Side-chain changes in a nanobody designed against an ArsR regulatory protein

The target was an ArsR regulatory protein from Actinomycetes, possibly a single domain of it. Its binding site combined short strands, the loops around them and parts of nearby helices, presenting both nonpolar and charged side chains.

Target sequence: MPEEVLAIINAIGNSARTEMLRHLSSRAMSTRELADAVGVEHSRILRHLAVLEDLDLVVADHPRGQRRGVGRVVLWTTNRKRVEELGRRWTDYATSRRPSSAAQD

Starting nanobody sequence: QVQLVESGGGLVQPRGSLRLSCAASGFTDDILVESWYRQAPGKEREMVSTIFIQVDSTNYSDSVKGRFTISRDNAKNTVYLHMNSLKPEDTAVYYCNARDPSTSPWGQGTQVTVSS

Computed backbone of the complex, before any changes:
């Protein structure tokens, strides 16, 4: 299995992360708002966002290293094109379409 | 080549108004987030305002809420910062930032000076 397809499975094969992507496609949200919407505690939302951000599935309004400070609220949104791209790659692999199955040789 | 070009800075009296512009070019993917940041001498760069392009959401720092408005002209690929009721504390270099999936470039900055 290609490393990228495995990373997709690990990222979106989680119900909380999938619900986060859905909510963040509707509006930008803080980690607190996401925690309330998805029904998981705040510390888990932070870990989920890290996984999604590493795959460019979400984007924040503050760069890394600029998210701490008095009164600073970081908002997040889903990168819809990236989600669609990763979904197509997963689908292509699962259905043996395109050269990806030939490249495994 | 990805470029952000800021304009509209200058010298203005207290309680005056300015409109900053940030024109984006060379992006191969859709821009997802555009922001204005500012940096005064001896201080760290701080967020002023952000617009999330796909979901029509905006954010403002507490120090500018009610005085500044961020907007975007999608046809021109340009974001604006409308600054009203300017104070000496707003004096800074204002930087535009834009994020697509692969890049997060900054502009070179435009100086805003508010003096009496």
């Amino acid at each position: 299995m290609p490393e990228e397809v495995l990373a997709i499975i690990n990222a979106i094969g989680n119900s909380a992360r999938t619900e986060m992507l859905r909510h963040l496609s509707s509006r930008a949200m803080s980690t607190r708002e996401l925690a309330d919407a998805v029904g998981v505690e705040h510390s888990r939302i932070l870990r989920h966002l890290a996984v999604l951000e590493d795959l460019d599935l979400v984007v924040a309004d503050h760069p890394r290293g600029q998210r701490r400070g008095v009164g600073r609220v970081v908002l997040w949104t889903t990168n819809r094109k990236r989600v669609e791209e990763l979904g197509r790659r997963w689908t292509d692999y699962a259905t043996s379409r395109r050269p990806s199955s030939a490249a495994q040789d | 080549q990805v470029q952000l070009v800021e304009s509209g800075g200058g010298l203005v009296q207290p309680r005056g108004s300015l409109r900053l512009s940030c024109a984006a070019s060379g992006f191969t993917d859709d821009i997802l987030v555009e922001s204005w940041y500012r940096q005064a001498p001896g201080k760290e760069r701080e967020m002023v305002s952000t617009i999330f392009i796909q979901v029509d959401s905006t954010n403002y720092s507490d120090s500018v809420k009610g005085r500044f408005t961020i907007s975007r002209d999608n046809a021109k690929n340009t974001v604006y910062l409308h600054m009203n009721s300017l104070k000496p504390e707003d004096t800074a270099v204002y930087y535009c930032n834009a994020r697509d999936p692969s890049t997060s470039p900054w502009g070179q900055g435009t100086q805003v000076t508010v003096s009496s």

Residues are numbered sequentially along each chain, not by an antibody scheme. All complexes here were modeled, so both structures and binding outcomes are predictions rather than measurements. Each variant was built on the running best and compared with it.

The first change was L32Y in the binder's CDR1, where leucine lay against the target's Val59 and Asn79. With this change, binding was predicted to be poorer. The variant could not be placed reliably, so its contacts were unknown, but tyrosine may have been too bulky for the space.

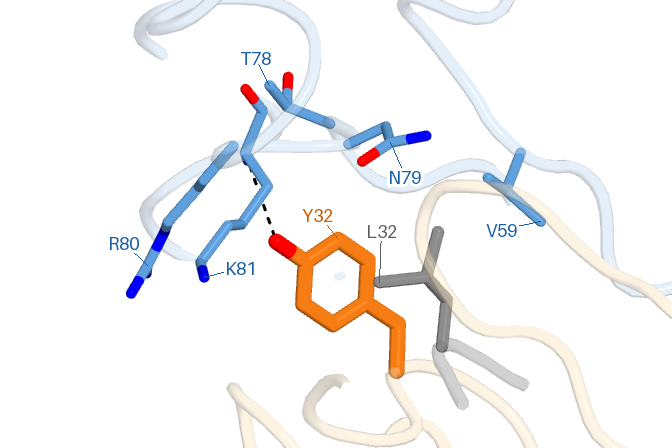
L32Y near the target's Val59 and Asn79, with the old side chain gray, the new one orange and target residues blue. In every panel, a dashed line is a polar contact in that particular model; the description keeps to bonds found in a majority of the models.

F52R changed a CDR2 phenylalanine that rested on the target's Ala28, Asp61, Leu75 and Thr77. In silico, affinity declined sharply relative to the running best, and no dependable pose emerged. Arginine might seem a partner for Asp61, but it probably brought charge onto a patch made largely of nonpolar groups.

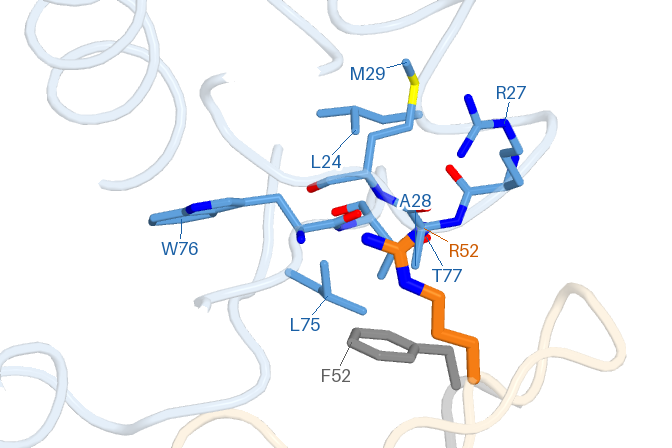
F52R laid onto the earlier design's pose, near the target's Ala28, Leu75 and Thr77.

F52T put a small, polar side chain in place of the same ring. With threonine, the binder was expected to bind less tightly. Its position on the target was uncertain, though so short a residue probably could not span the patch from Ala28 to Leu75.

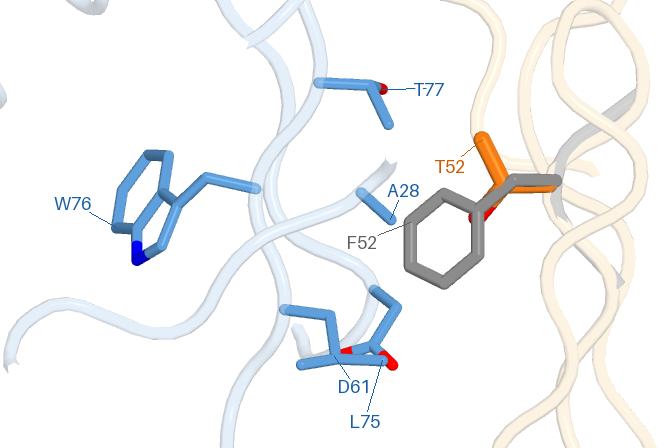
F52T beside the target's Ala28, Asp61, Leu75 and Thr77.

The next variant combined F52I with P101N in CDR3, where proline only grazed the target's Asp56 and Asn79. The complex was predicted to form less readily, and its geometry was unresolved. Losing the flat ring or loosening the loop could each have mattered, and this variant could not separate them.

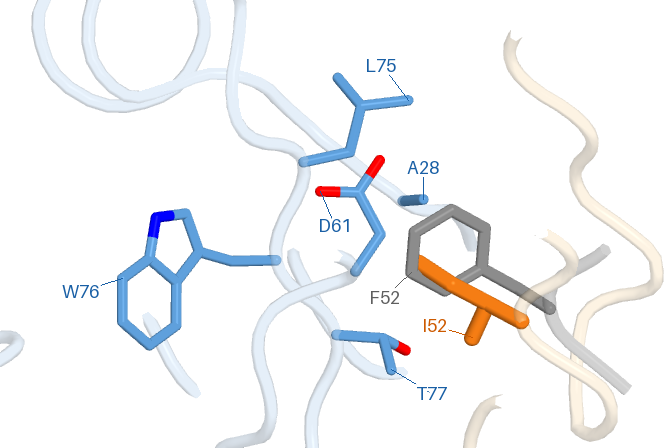
F52I near the target's Ala28, Asp61, Leu75 and Thr77.

F52K replaced the ring on the Ala28 and Leu75 patch with lysine. With it included, the binder was predicted to underperform the running best by a wide margin, without settling into a trustworthy pose. Like arginine, lysine presumably offered a flexible, charged chain where a rigid nonpolar face fitted better.

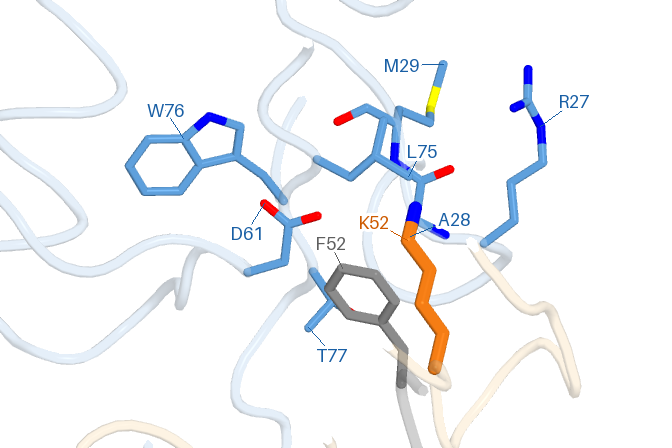
F52K laid onto the earlier design's pose, near the target's Ala28, Asp61 and Leu75.

S57Q and S104R were made together. The binder's Ser57, in CDR2, touched the target's Ala28 and hydrogen-bonded to its backbone, while Ser104, in CDR3, had no lasting contact. Binding was predicted to be better, and both changes were carried forward. Gln57 kept the serine's interactions and Arg104 found no steady partner, so the contacts did not explain the gain or show which change earned it.

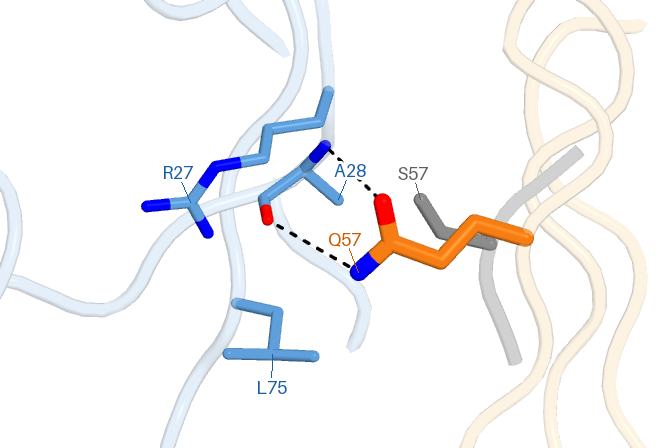
S57Q beside the target's Arg27, Ala28 and Leu75.

V55T altered a CDR2 valine that sat against the target's Ser26 and Arg27. Computed affinity declined relative to the running best. Threonine held only Arg27, and the binder's Leu32 lost the target's Val59. The swap preserves shape while trading a methyl for a hydroxyl, which suggested that nonpolar contact was what counted here.

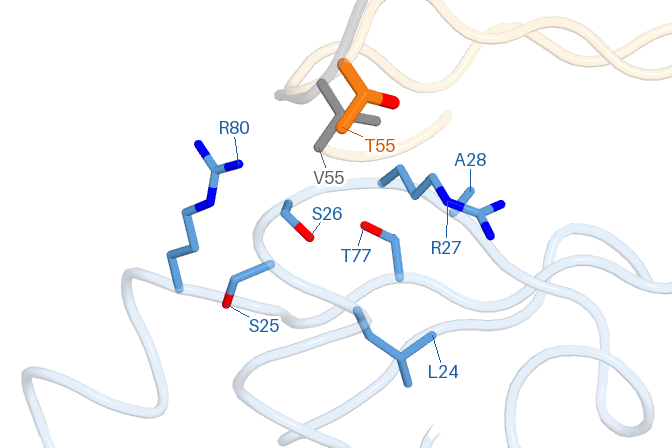
V55T beside the target's Ser26 and Arg27.

T50N changed a CDR2 threonine in contact with the target's Asp61. The binder was expected to bind about as tightly, and the running best stayed. Asparagine hydrogen-bonded to Asp61, apparently an even trade for the lost packing, perhaps because both polar groups had to give up water to pair.

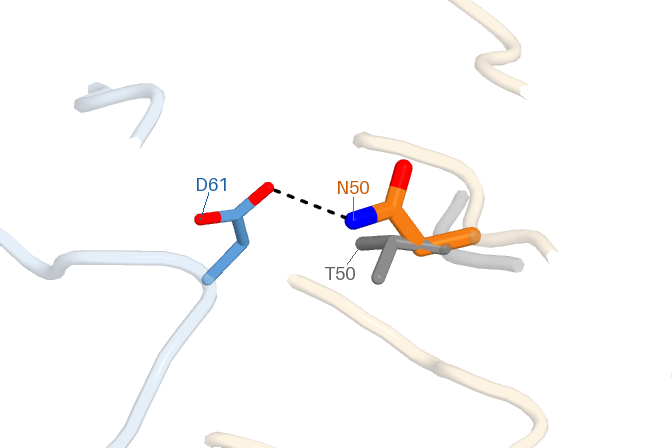
T50N next to the target's Asp61.

Another variant paired F52R with P101H, removing the ring from the Ala28 and Leu75 patch and a proline that now touched the target's Asp56. The modeled complex formed far less readily and had no reliable arrangement. Since F52R alone had been similarly costly, it was the likely cause, and the effect of histidine remained unknown.

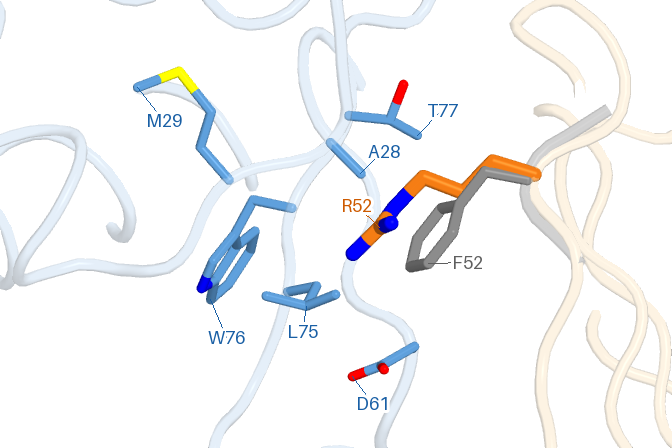
F52R laid onto the earlier design's pose, near the target's Ala28, Asp61 and Leu75.

D30E was combined with V55T. The binder's Asp30, in CDR1, touched the target's Lys81, and Val55 lay on Ser26 and Arg27. This variant was predicted to underperform the running best. Glu30 made a salt bridge with Lys81, but Thr55 only brushed the target's Ser25, Ser26, Arg27 and Arg80. Given the earlier result for V55T alone, the threonine probably outweighed any benefit from the bridge.

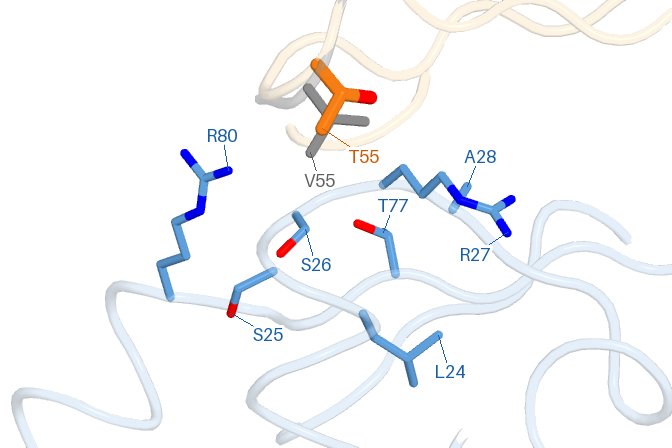
V55T near the target's Ser25, Ser26, Arg27 and Arg80.

S102Y enlarged a CDR3 serine that had no consistent contact with the target. Binding was predicted to be better, and this became the running best. Tyrosine reached the target's helical Glu85, and the pose shifted. The binder's Asp29 gained a salt bridge with Lys81, its framework Tyr37 met Pro63, and its framework Glu44 hydrogen-bonded to Gln66. In exchange, the binder's Leu32 left Val59 and its Val33 left Asp61. The long ring probably supplied a foothold that favored this new seating.

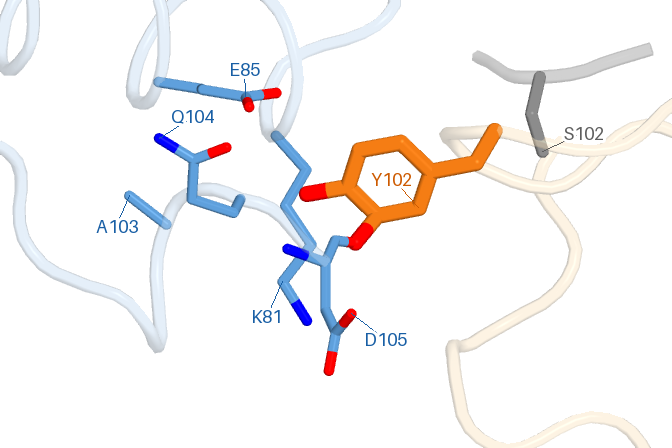
S102Y near the target's Lys81 and Glu85, with the old binder laid onto the new pose.

Y102H exchanged that tyrosine on the target's Glu85 for a smaller ring. In silico, affinity fell below that of the running best. Histidine made no steady contact and the pose moved again. The binder's Val33 settled against Val59 and Asp61, but its Asp29 lost the bridge to Lys81, and its Glu44 and Arg45 lost hydrogen bonds to Gln66. Histidine seemed too short to hold the foothold.

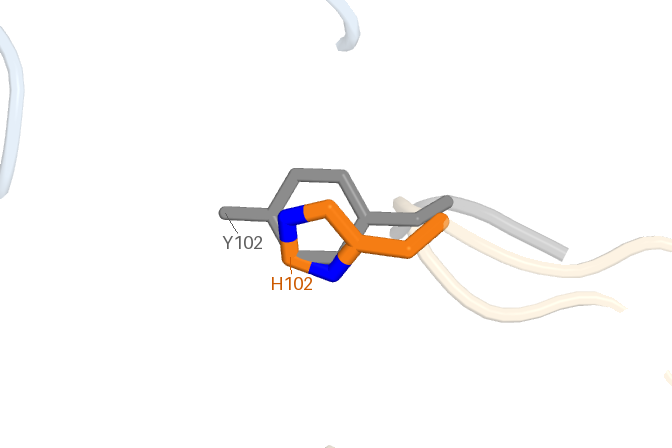
Y102H, with the old binder laid onto the new pose and no target residue close enough to be drawn.

Y102R replaced the same tyrosine with a charge opposite to that of the target's Glu85. The binder was expected to bind less tightly. Arginine did form a salt bridge with Glu85, but the binder's Glu44 lost Gln66, and its Met47 and Asn59 no longer pressed against Asp61. An exposed ion pair on a flexible chain may have steadied the pose less well than tyrosine's rigid ring.

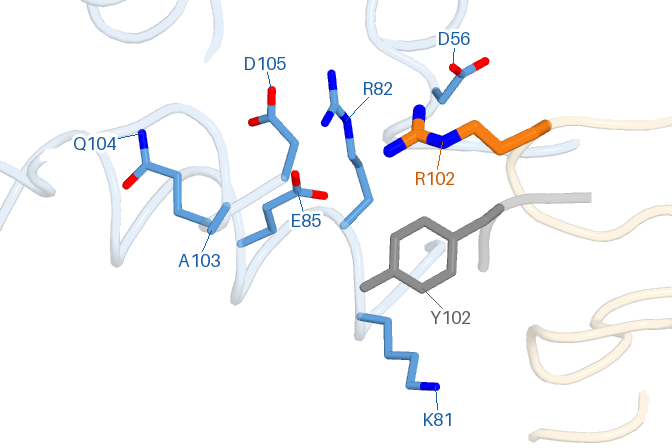
Y102R near the target's Lys81, Arg82 and Glu85.

F52Y added a hydroxyl to the ring lying on the target's Ala28, Asp61, Leu75 and Thr77. The complex was predicted to form far less readily. Tyrosine kept those contacts and even hydrogen-bonded to Asp61. However, the binder's Asn59 lost its packing against Asp61, its Glu44 lost Gln66, and its Asp62 lost Gly71. Accommodating the hydroxyl may have disturbed neighboring interactions, so an added hydrogen bond was no guarantee of a gain.

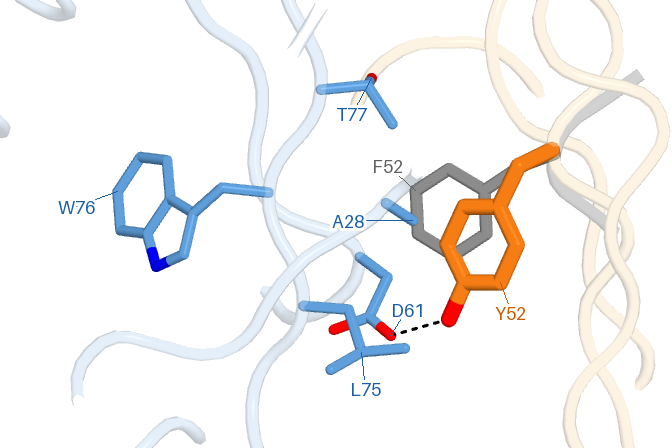
F52Y beside the target's Ala28, Asp61, Leu75 and Thr77.

D29G and D100L removed two acidic side chains from the binder: Asp29 in CDR1, bridged to the target's Lys81, and Asp100 in CDR3, which skimmed Asn79. The variant was predicted to fall short of the running best. Neither new residue held a contact, and the pose shifted. The binder's Asp30 took over the Lys81 bridge, its Arg99 paired with Asp56 and its Leu32 regained Val59, but the bonds to Gln66 and the Met47 contact with Asp61 disappeared. This reseating probably cost more than it returned, though neither change could be blamed alone.

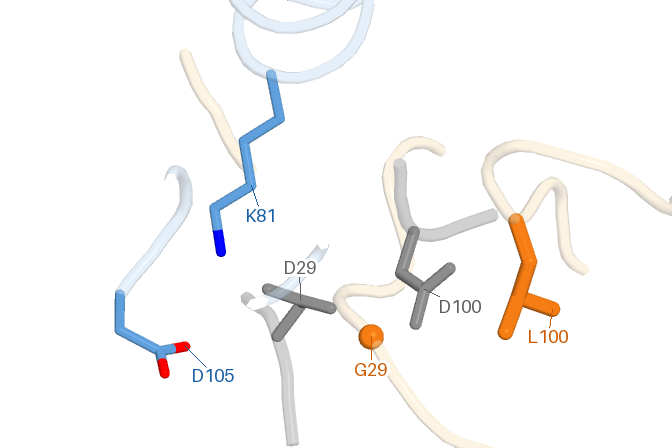
D29G and D100L, with the target's Lys81 and Asp105.

F52I was then made by itself, again replacing the ring on the Ala28 and Leu75 patch. Binding was predicted to be poorer. Isoleucine touched the same target residues, while the binder's Gln54 gained hydrogen bonds to Thr77 and the Thr78 backbone, and its Val55 reached Ala28. Yet its Tyr37 and Met47 let go of Asp61, and its Glu44 of Gln66. Being nonpolar was apparently not enough, and the ring's shape may have kept the framework aligned.

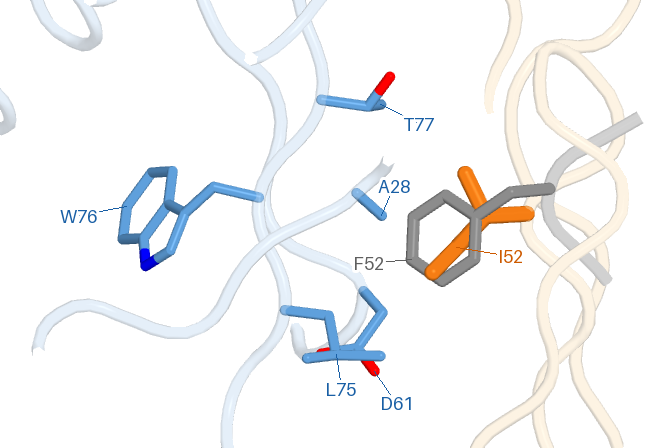
F52I against the target's Ala28, Asp61, Leu75 and Thr77.

R104H changed a CDR3 arginine that only lightly touched the target's Asp56, Val59 and Asn79. Computed affinity dropped far below that of the running best. Histidine had no lasting contact, and the binder shifted. Its Val33 regained Asp61, but its Arg99 came near the target's like-charged Arg67, and its links from Asp29 to Lys81, Tyr37 to Pro63 and Glu44 to Gln66 were lost. Arginine's faint contacts hardly explained this, though its reach or its charge near Asp56 may have helped orient the binder.

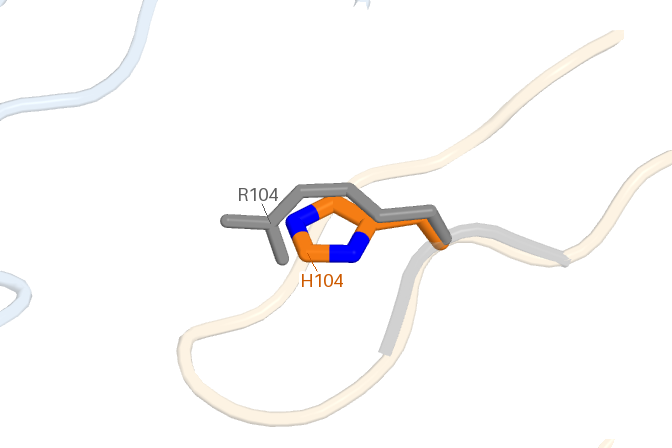
R104H, with the old binder laid onto the new pose and no target residue near enough to be drawn.

R99K changed a CDR3 arginine that lay on the target's Val59 and hydrogen-bonded to the backbone of Ala60. With lysine, the binder was expected to bind more tightly, and the change was kept. Lys99 retained Val59 but lacked the hydrogen bond, so the contacts gave no clear reason. Its slimmer tip may simply have fitted more easily.

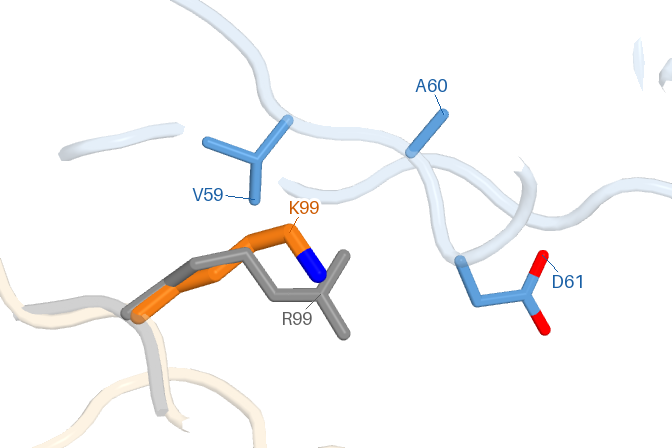
R99K beside the target's Val59, Ala60 and Asp61.

F52T was tried on this updated background, where phenylalanine still covered the target's Ala28, Asp61, Leu75 and Thr77. The modeled complex formed far less readily. Threonine touched only Ala28 and Thr77, and the binder's Glu44 lost Gln66. New hydrogen bonds from the binder's Thr50 to Asp61 and its Gln54 to the Thr78 backbone apparently could not make up for leaving Leu75 without the ring.

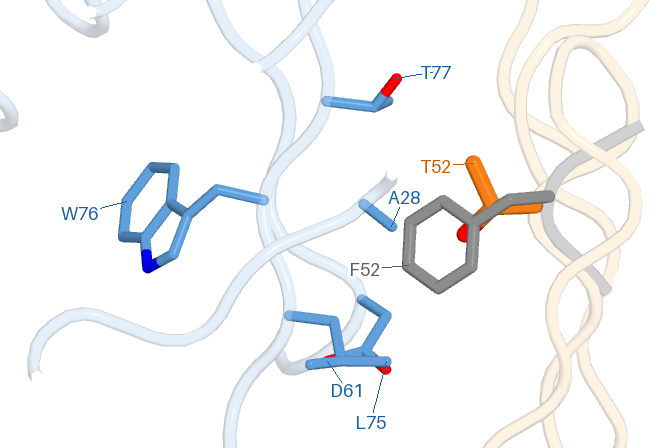
F52T near the target's Ala28, Asp61, Leu75 and Thr77.

The best design overall carried S57Q, R99K, S102Y and S104R. It was predicted to bind far better than the starting nanobody, with a confidently modeled interface.

Final nanobody sequence: QVQLVESGGGLVQPRGSLRLSCAASGFTDDILVESWYRQAPGKEREMVSTIFIQVDQTNYSDSVKGRFTISRDNAKNTVYLHMNSLKPEDTAVYYCNAKDPYTRPWGQGTQVTVSS

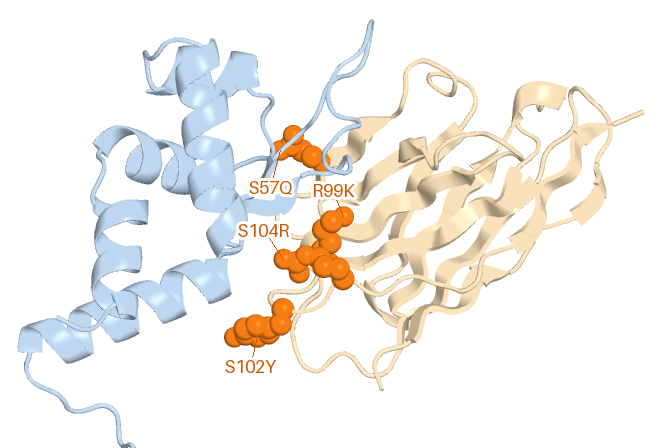
The whole final complex, with the target pale blue, the binder pale orange and side chains that differ from the start as orange spheres.

The predictions favored, above all, phenylalanine at binder position 52, covering the target's Ala28, Asp61, Leu75 and Thr77. Nearby, they favored nonpolar Val55 against the target's Ser26 and Arg27, and leucine over tyrosine at position 32, beside Asn79. Position 50 accepted threonine or asparagine next to Asp61. The binder's Gln57 bonded to the Ala28 backbone, although its benefit was never isolated.

In CDR3, the predictions favored lysine at 99 against the target's Val59, tyrosine at 102 for packing and hydrogen bonding with Glu85, and arginine over histidine at 104. The preferred pose also paired the binder's acidic Asp29 with Lys81 and used its framework, with Tyr37 and Met47 along the target's Asp61 to Pro63, and Glu44 and Arg45 at Gln66. The predictions disfavored charged, smaller or hydroxyl-bearing replacements at 52, threonine at 55, and new salt bridges or hydrogen bonds gained at the expense of these surrounding contacts.